Optimizing an Antibody Fv Against a Putative Pterin-4-alpha-carbinolamine Dehydratase

The starting design was an antibody Fv, a heavy and a light variable domain, placed against a putative pterin-4-alpha-carbinolamine dehydratase. The structures and the outcomes described here were all computed, not measured, and experiments could give different answers about binding. Each mutant was compared with the parent, meaning the best design found up to that point. Binder residues carry the prefix H: (heavy chain) or L: (light chain), target residues carry none, and numbering runs sequentially along each chain.

Target sequence: MEDFEKEIKDLAGWEKVENKLKKDFKFKDFIEAFSFVTRIALISEKMNHHPDITISYNSVHIDLTTHDINSVSKNDIILAGKIEELI

Starting design: VH: EVQLVESGGGLVQPGGSLRLSCAASGFTEEDAYTNWVRQAPGKGLEWVSYISSSGSSKYYADSVKGRFTISRDNAKNSLYLQMNSLRAEDTAVYYCARESYEWVGIRHFSIMKYWGQGTLVTVSS VL: DIVMTQSPLSLPVTPGEPASISCRSSQSLLSSNGYNYLDWYLQKPGQSPQLLIYLASNRASGVPDRFSGSGSGTDFTLKISRVEAEDVGVYYCMQDYRLYTFGQGTRLEIK

The modelled antibody sat on a short, highly charged stretch of the target: a helix bearing E5, K6, I8, K9 and D10, the loop L11 to W14, and the strand beginning at E15 and K16. The heavy chain did most of the work. H:Y33 packed against K9, H:Y50 hydrogen-bonded to E5, and H:E99 formed a salt bridge with K9. H:S54, in CDR-H2, bonded to E15, while H:Y101 and H:H108, in CDR-H3, reached the helix end and the loop after it. The light chain contributed L:Y37 and L:D96 near K6, and L:Y100 at K9.

1. The first substitution was H:H108N, in CDR-H3. The histidine side chain hydrogen-bonded to the backbone of D10 and packed against L11 and A12. The H:H108N mutant was predicted to gain affinity for the target, and it became the parent. Asparagine itself made only marginal contact with D10, and H:F109 lost its packing there. Elsewhere, H:S56 gained a hydrogen bond to E15 and L:D96 a salt bridge with K9. The local contacts do not explain the gain; the new polar contacts farther away may have contributed.

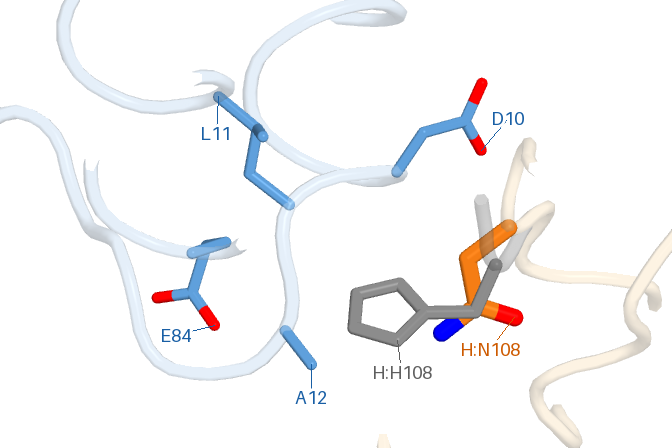
H:H108N with target residues D10, L11, A12 and E84; the old side chain is gray, the new one orange and the target's residues blue. The close-ups each come from a single predicted structure, whose polar contacts are dashed; the text counts only contacts that most of the models share.

2. Two substitutions were then made together, H:S57W/H:N108H. H:S57, in CDR-H2, lay at the edge of K16 with little contact, and H:N108 only grazed D10. With both in the binder, predicted affinity fell, and the parent was kept. The tryptophan side chain hydrogen-bonded to the backbone of K16 and packed against that residue, while H:H108 regained its bond to the D10 backbone and packed against A12. The salt bridge between L:D96 and K9 was lost, which may have mattered, but the pair cannot show which substitution was responsible.

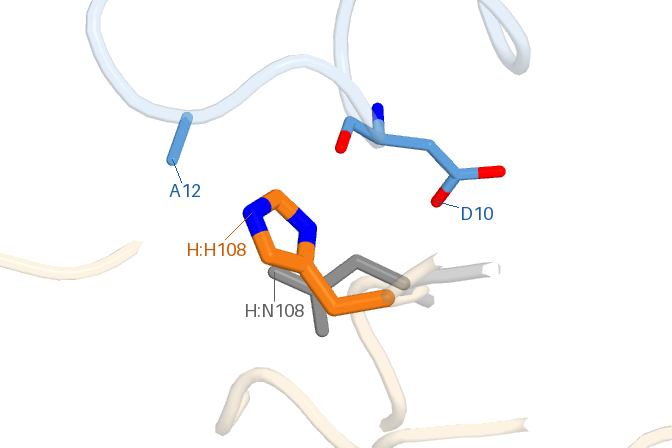
The H:N108H substitution from the double mutant, with target residues D10 and A12.

3. The next substitution was L:Y97H, in CDR-L3, where the tyrosine came close to K6 without making much of it. Ranked against the target, the mutant was predicted to be about level with the parent, which was retained. Histidine touched K6 just as lightly, and H:Y50 lost its packing against K9. The likely reason for the small effect is that this side chain contributed little in either form.

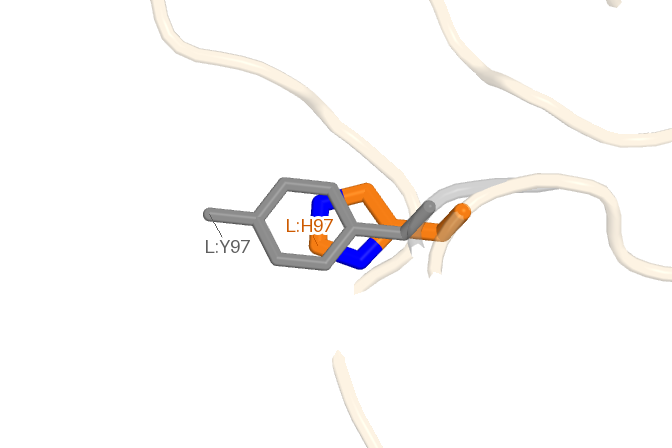
L:Y97H, with no target residue close enough to be drawn.

4. H:S57 was revisited with H:S57N. The serine was still only skirting K16. The H:S57N mutant was predicted to gain affinity for the target, and it became the parent. The asparagine side chain hydrogen-bonded to the backbone of K16, and H:Y101 added packing against L11, although H:S56 gave up its bond to E15. A plausible reason is that asparagine, longer than serine and still polar, could reach the K16 backbone.

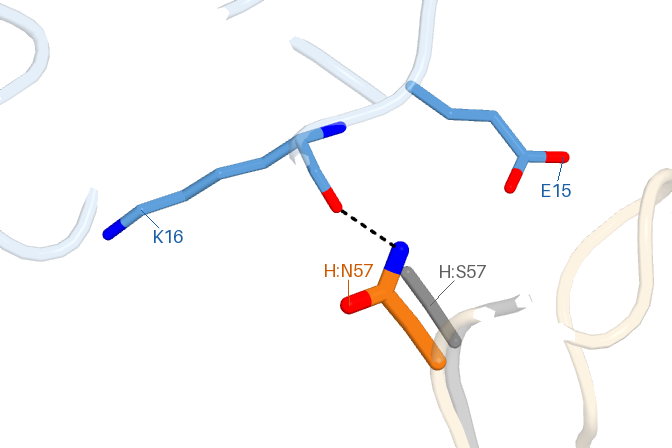
H:S57N with target residues E15 and K16.

5. H:Y101L changed a central CDR-H3 residue. The tyrosine side chain hydrogen-bonded to the backbone of K9 and packed against D10, L11 and A12. When leucine was put in its place, predicted affinity fell sharply, and the parent stayed. Leucine still packed against D10 and A12 but lost L11 and the bond to K9. Its side chain cannot form hydrogen bonds, which may be part of the reason, though this mutant alone cannot show how much of the drop that explains.

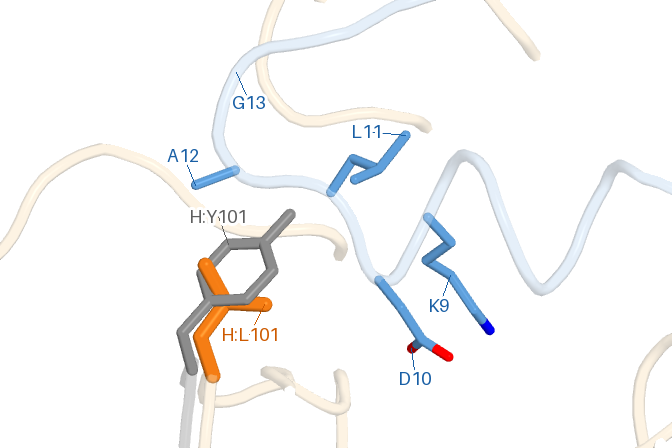
H:Y101L with target residues K9, D10, L11, A12 and G13.

6. H:S53P placed a proline in CDR-H2, where the serine had made a hydrogen bond to E15 through its backbone. Ranked against the target, the mutant was predicted to be better than the parent, and it took over that role. The backbone bond disappeared, but the proline ring packed against E15 and so did neighbouring H:S52. L:D96 lost its salt bridge with K9. Proline restricts backbone motion, so it may have steadied the loop, but the contacts alone cannot confirm this.

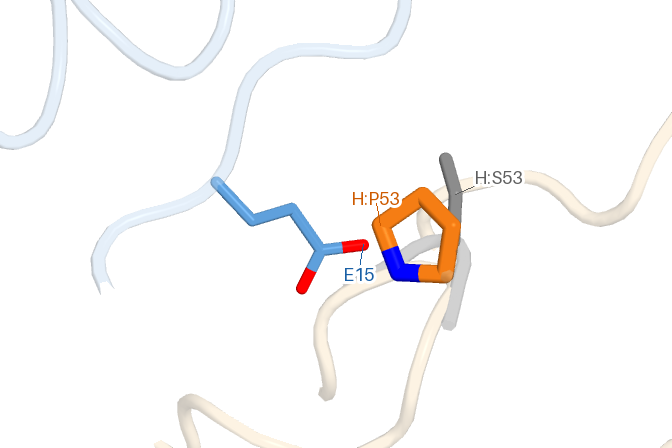
H:S53P with target residue E15.

7. H:Y33Q altered CDR-H1, where the tyrosine packed against K9. The H:Y33Q mutant was predicted to lose a great deal of affinity, and the parent was kept. Glutamine still packed against K9 and even hydrogen-bonded to its backbone, but the salt bridge from H:E99 to K9 and the packing of H:S52 against E15 were both gone. Small gains near K6, from H:S110 and L:D96, did not compensate. The loss of the aromatic ring beside the lysine is a likely cause.

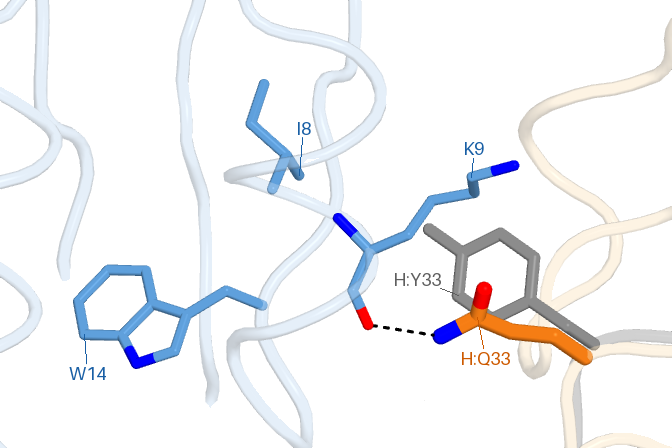
H:Y33Q with target residues I8, K9 and W14.

8. The same tyrosine was replaced by an acid in H:Y33D, again removing a ring that packed against K9. With aspartate in the binder, predicted affinity dropped far below that of the parent, which remained in place. Aspartate scarcely reached K9. H:S52 lost its packing against E15 and H:Y59 its packing against E5, while H:F109 gained contact with D10. A charge opposite to that of K9 evidently did not make up for the missing aromatic bulk in the model.

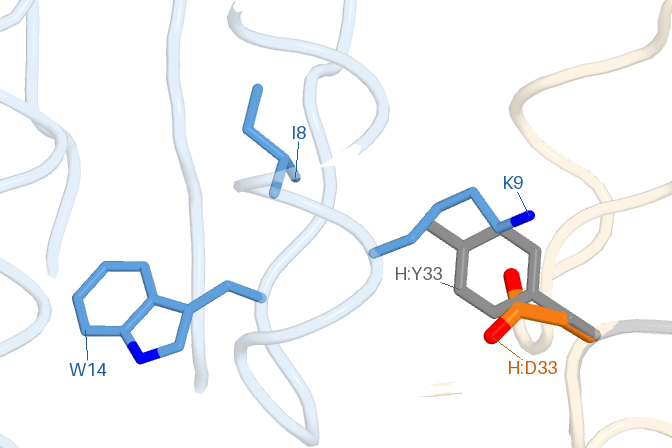
H:Y33D with target residues I8, K9 and W14.

9. H:Y101E returned to the tyrosine that bonded to the K9 backbone and packed against D10, L11 and A12. Ranked against the target, the mutant was predicted to be about level with the parent, which was kept. Glutamate retained only a light touch on A12, although the side chain of H:N108 gained a hydrogen bond to the D10 backbone. That new bond may have offset some of the loss. Since H:Y101L also lost the K9 bond yet fared far worse, losing that bond cannot by itself account for both results.

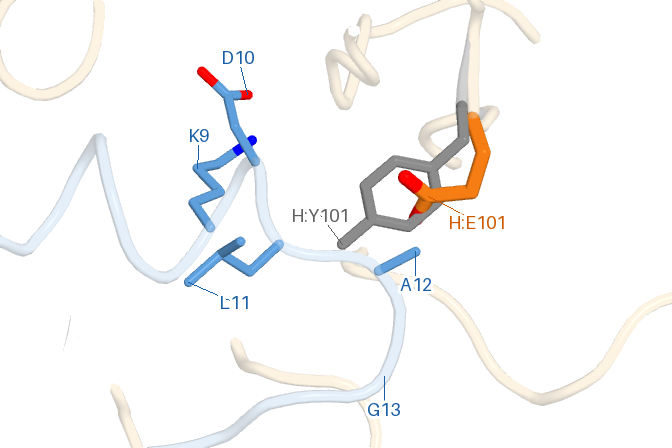
H:Y101E with target residues K9, D10, L11, A12 and G13.

10. H:S52R put a large charged side chain into CDR-H2, in place of a serine that hydrogen-bonded to E15 and packed against it. The H:S52R mutant was predicted to lose much of its affinity, and the parent stayed. Arginine formed a salt bridge with E5, but the contacts with E15 vanished, as did the packing of H:P53 there and the bond from H:N57 to the K16 backbone. The likely reason is size: arginine may have been too bulky for a spot where serine fitted among its neighbours.

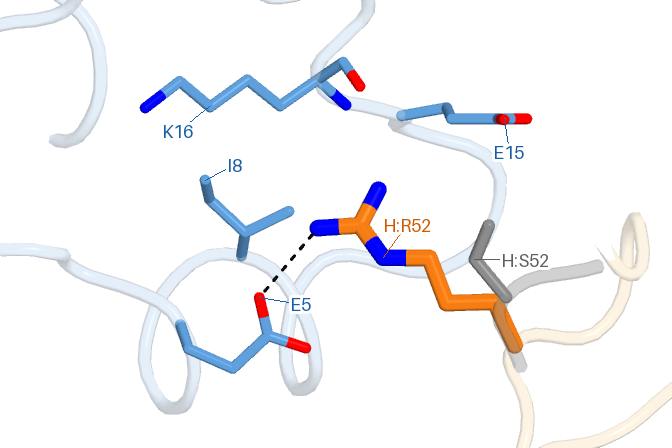
H:S52R with target residues E5, I8, E15 and K16.

11. L:Y97R tested the light-chain position near K6 again, where the tyrosine had little contact. With arginine in the binder, predicted affinity held roughly steady, and the parent was retained. Arginine also made only slight contact with K6. H:S110 gained a backbone hydrogen bond to K6 and L:D96 packed against it, while H:P53 lost its packing against E15. As with histidine, the side chain probably lay too far out to matter much.

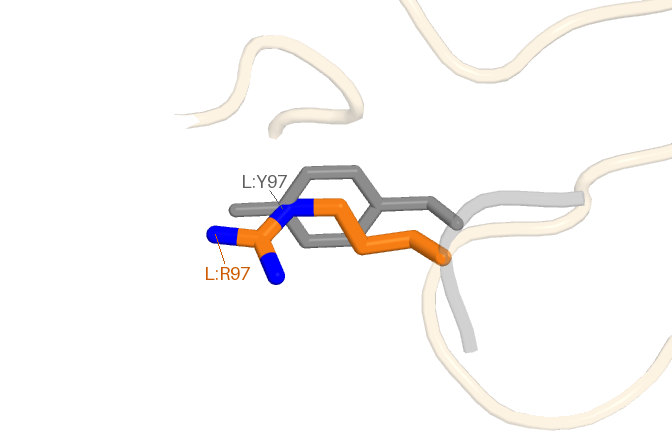
L:Y97R, with no target residue close enough to be drawn.

12. H:N108H restored the original histidine, now in a changed background. The asparagine had only brushed D10 and A12. Ranked against the target, the mutant was predicted to be about equal to the parent, which was kept. The histidine side chain again hydrogen-bonded to the D10 backbone and packed against A12, and H:F109 packed against D10. These added contacts brought no predicted advantage, and the contacts do not say why; the preference for asparagine seen earlier may depend on the surrounding sequence.

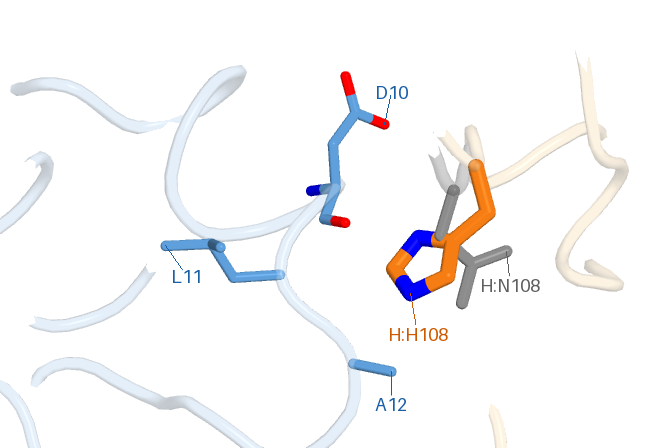
H:N108H with target residues D10, L11 and A12.

13. H:Y50R replaced a CDR-H2 tyrosine that hydrogen-bonded to E5 and packed against K9. The H:Y50R mutant was predicted to lose affinity, and the parent stayed. The arginine lay close to K9, and the bond to E5 was gone. H:S52 also lost its packing against E15, while H:S110 and L:D96 gained polar contacts with K9. Repulsion between two positive charges, together with the loss of the ring, is a reasonable explanation.

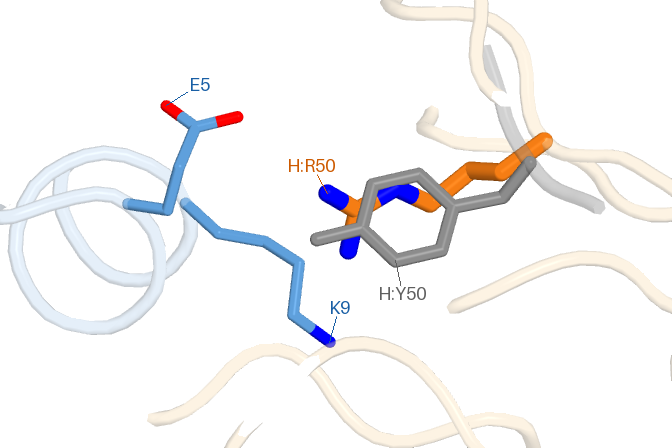
H:Y50R with target residues E5 and K9.

14. H:S110Y enlarged a small CDR-H3 residue that packed against K9 and bonded to D10 through its backbone. When tyrosine was put there, predicted affinity fell, and the parent was kept. Tyrosine still packed against K9, but the backbone bond to D10 was lost. H:Y50 shifted its packing from K9 to E5, and H:S52 and H:P53 both lost theirs against E15. The larger side chain probably disturbed its surroundings more than its own contact repaid.

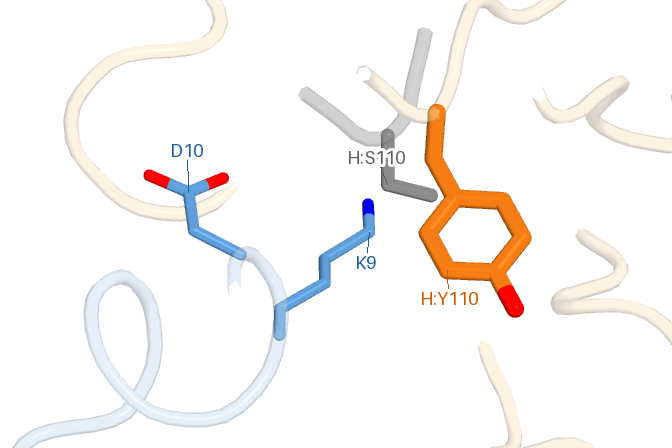
H:S110Y with target residues K9 and D10.

15. L:R98S removed a CDR-L3 arginine that formed a salt bridge with D3. Ranked against the target, the mutant was predicted to be about level with the parent, which was retained. Serine had no lasting contact with the target. The salt bridge therefore seemed to be worth little in the model, perhaps because pairing the charges brought little net benefit at this site.

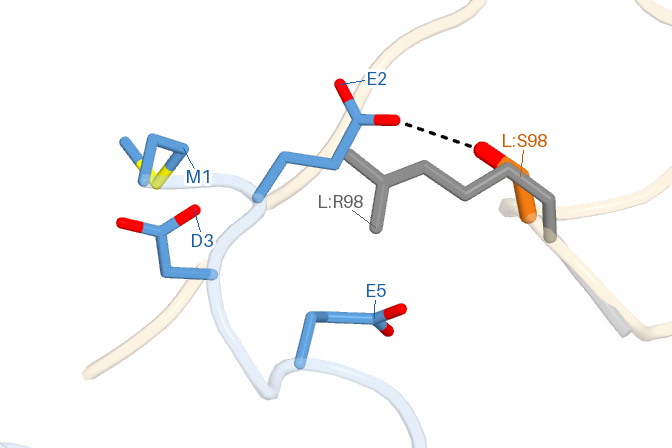
L:R98S with target residues M1, E2, D3 and E5.

16. H:Y50Q tried a neutral polar residue where the tyrosine bonded to E5 and packed against K9. The H:Y50Q mutant was predicted to lose affinity, and the parent stayed. Glutamine hardly touched K9 and did not keep the bond to E5, although L:D96 gained a salt bridge with K9. Since glutamine carries no charge, repulsion cannot be the whole story at this position; the missing aromatic ring is the likelier common cause.

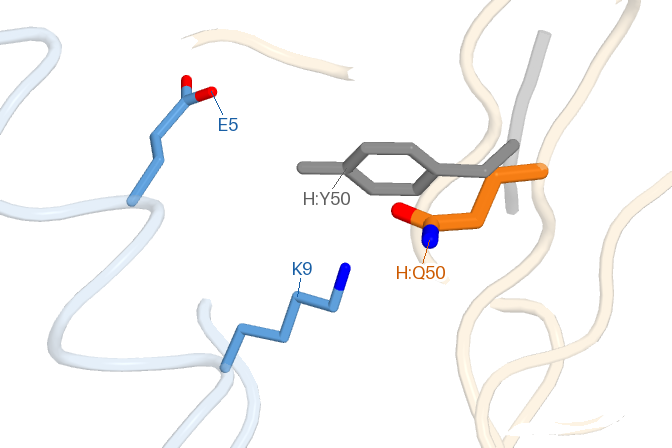
H:Y50Q with target residues E5 and K9.

17. H:S54K lengthened a CDR-H2 serine that hydrogen-bonded to E15 through both its backbone and its side chain. With lysine in the binder, predicted affinity rose, and the mutant became the parent. The backbone bond to E15 remained, the lysine packed against E15, and its charge formed a salt bridge with D24. H:S56 also bonded to and packed against E15, while H:P53 lost its packing there. A positive side chain probably suited the two nearby acids.

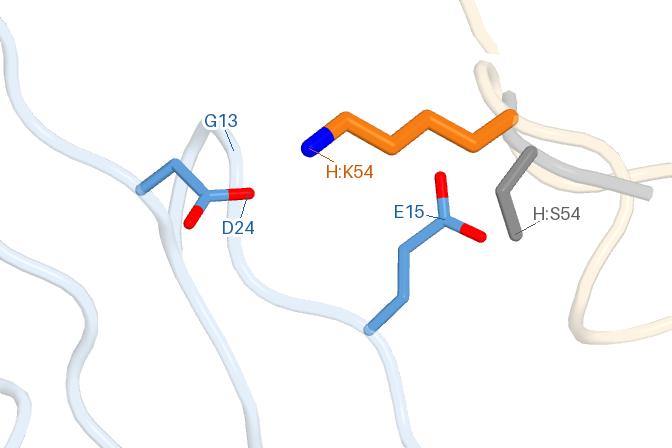
H:S54K with target residues G13, E15 and D24.

18. Two light-chain substitutions were made together, L:Y37H/L:D96T. L:Y37 packed against K6 and hydrogen-bonded to D10, and L:D96 formed a salt bridge with K6. Ranked against the target, the double mutant was predicted to be better than the parent, and it replaced it. Histidine kept the packing against K6 but not the bond to D10, and threonine hardly met K6 at all. The contacts do not explain the gain, and neither substitution can be credited separately.

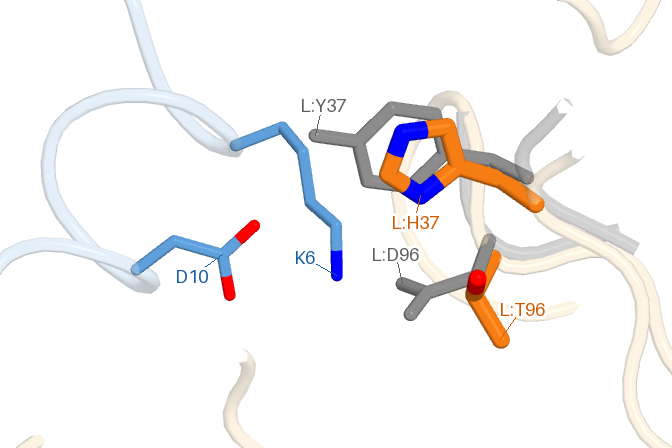
L:Y37H/L:D96T with target residues K6 and D10.

This last mutant was the best design overall, predicted to be far better than the starting design. It carried H:S53P, H:S54K, H:S57N, H:H108N, L:Y37H and L:D96T.

Final design: VH: EVQLVESGGGLVQPGGSLRLSCAASGFTEEDAYTNWVRQAPGKGLEWVSYISPKGSNKYYADSVKGRFTISRDNAKNSLYLQMNSLRAEDTAVYYCARESYEWVGIRNFSIMKYWGQGTLVTVSS VL: DIVMTQSPLSLPVTPGEPASISCRSSQSLLSSNGYNHLDWYLQKPGQSPQLLIYLASNRASGVPDRFSGSGSGTDFTLKISRVEAEDVGVYYCMQTYRLYTFGQGTRLEIK

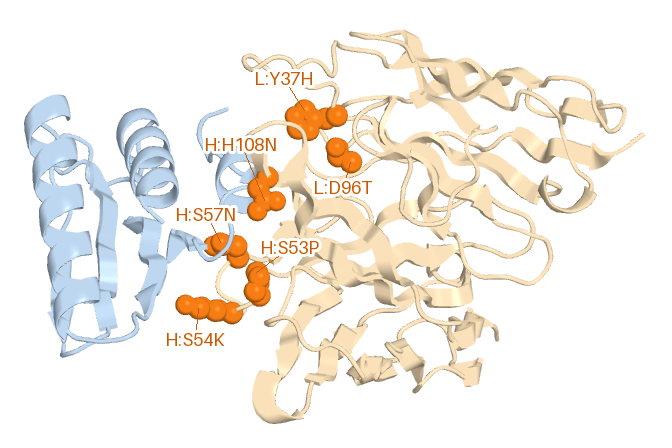
The whole final complex, with the target pale blue, the binder pale orange and the side chains that differ from the start shown as orange spheres.

What does this target want from a binder? The predictions favor aromatic side chains around K9. H:Y33 should stay a tyrosine, since neither a polar nor an acidic replacement came close, and H:Y50 should too, since both arginine and glutamine were predicted to weaken binding. H:Y101 is less clear-cut: leucine was strongly disfavored, yet glutamate was tolerated, so tyrosine is the safe choice there and a purely greasy side chain the one to avoid.

Around E15, K16 and D24, the predictions favor a CDR-H2 loop with proline at H:53, lysine at H:54 to meet the acids, and asparagine at H:57 to reach the K16 backbone. H:S52 and H:S110 are best kept small, because the bulky replacements tried there were disfavored. At H:108, asparagine helped at first, but histidine later did as well, so the choice seems to depend on the background.

On the light chain, position 97 tolerated every change tried, and the salt bridge from L:R98 could be lost at little predicted cost. L:H37 and L:T96 were favored only as a pair. The broader lesson is that adding a contact or a charge pair was not enough to improve a design in these predictions; it also mattered what the neighbouring residues lost.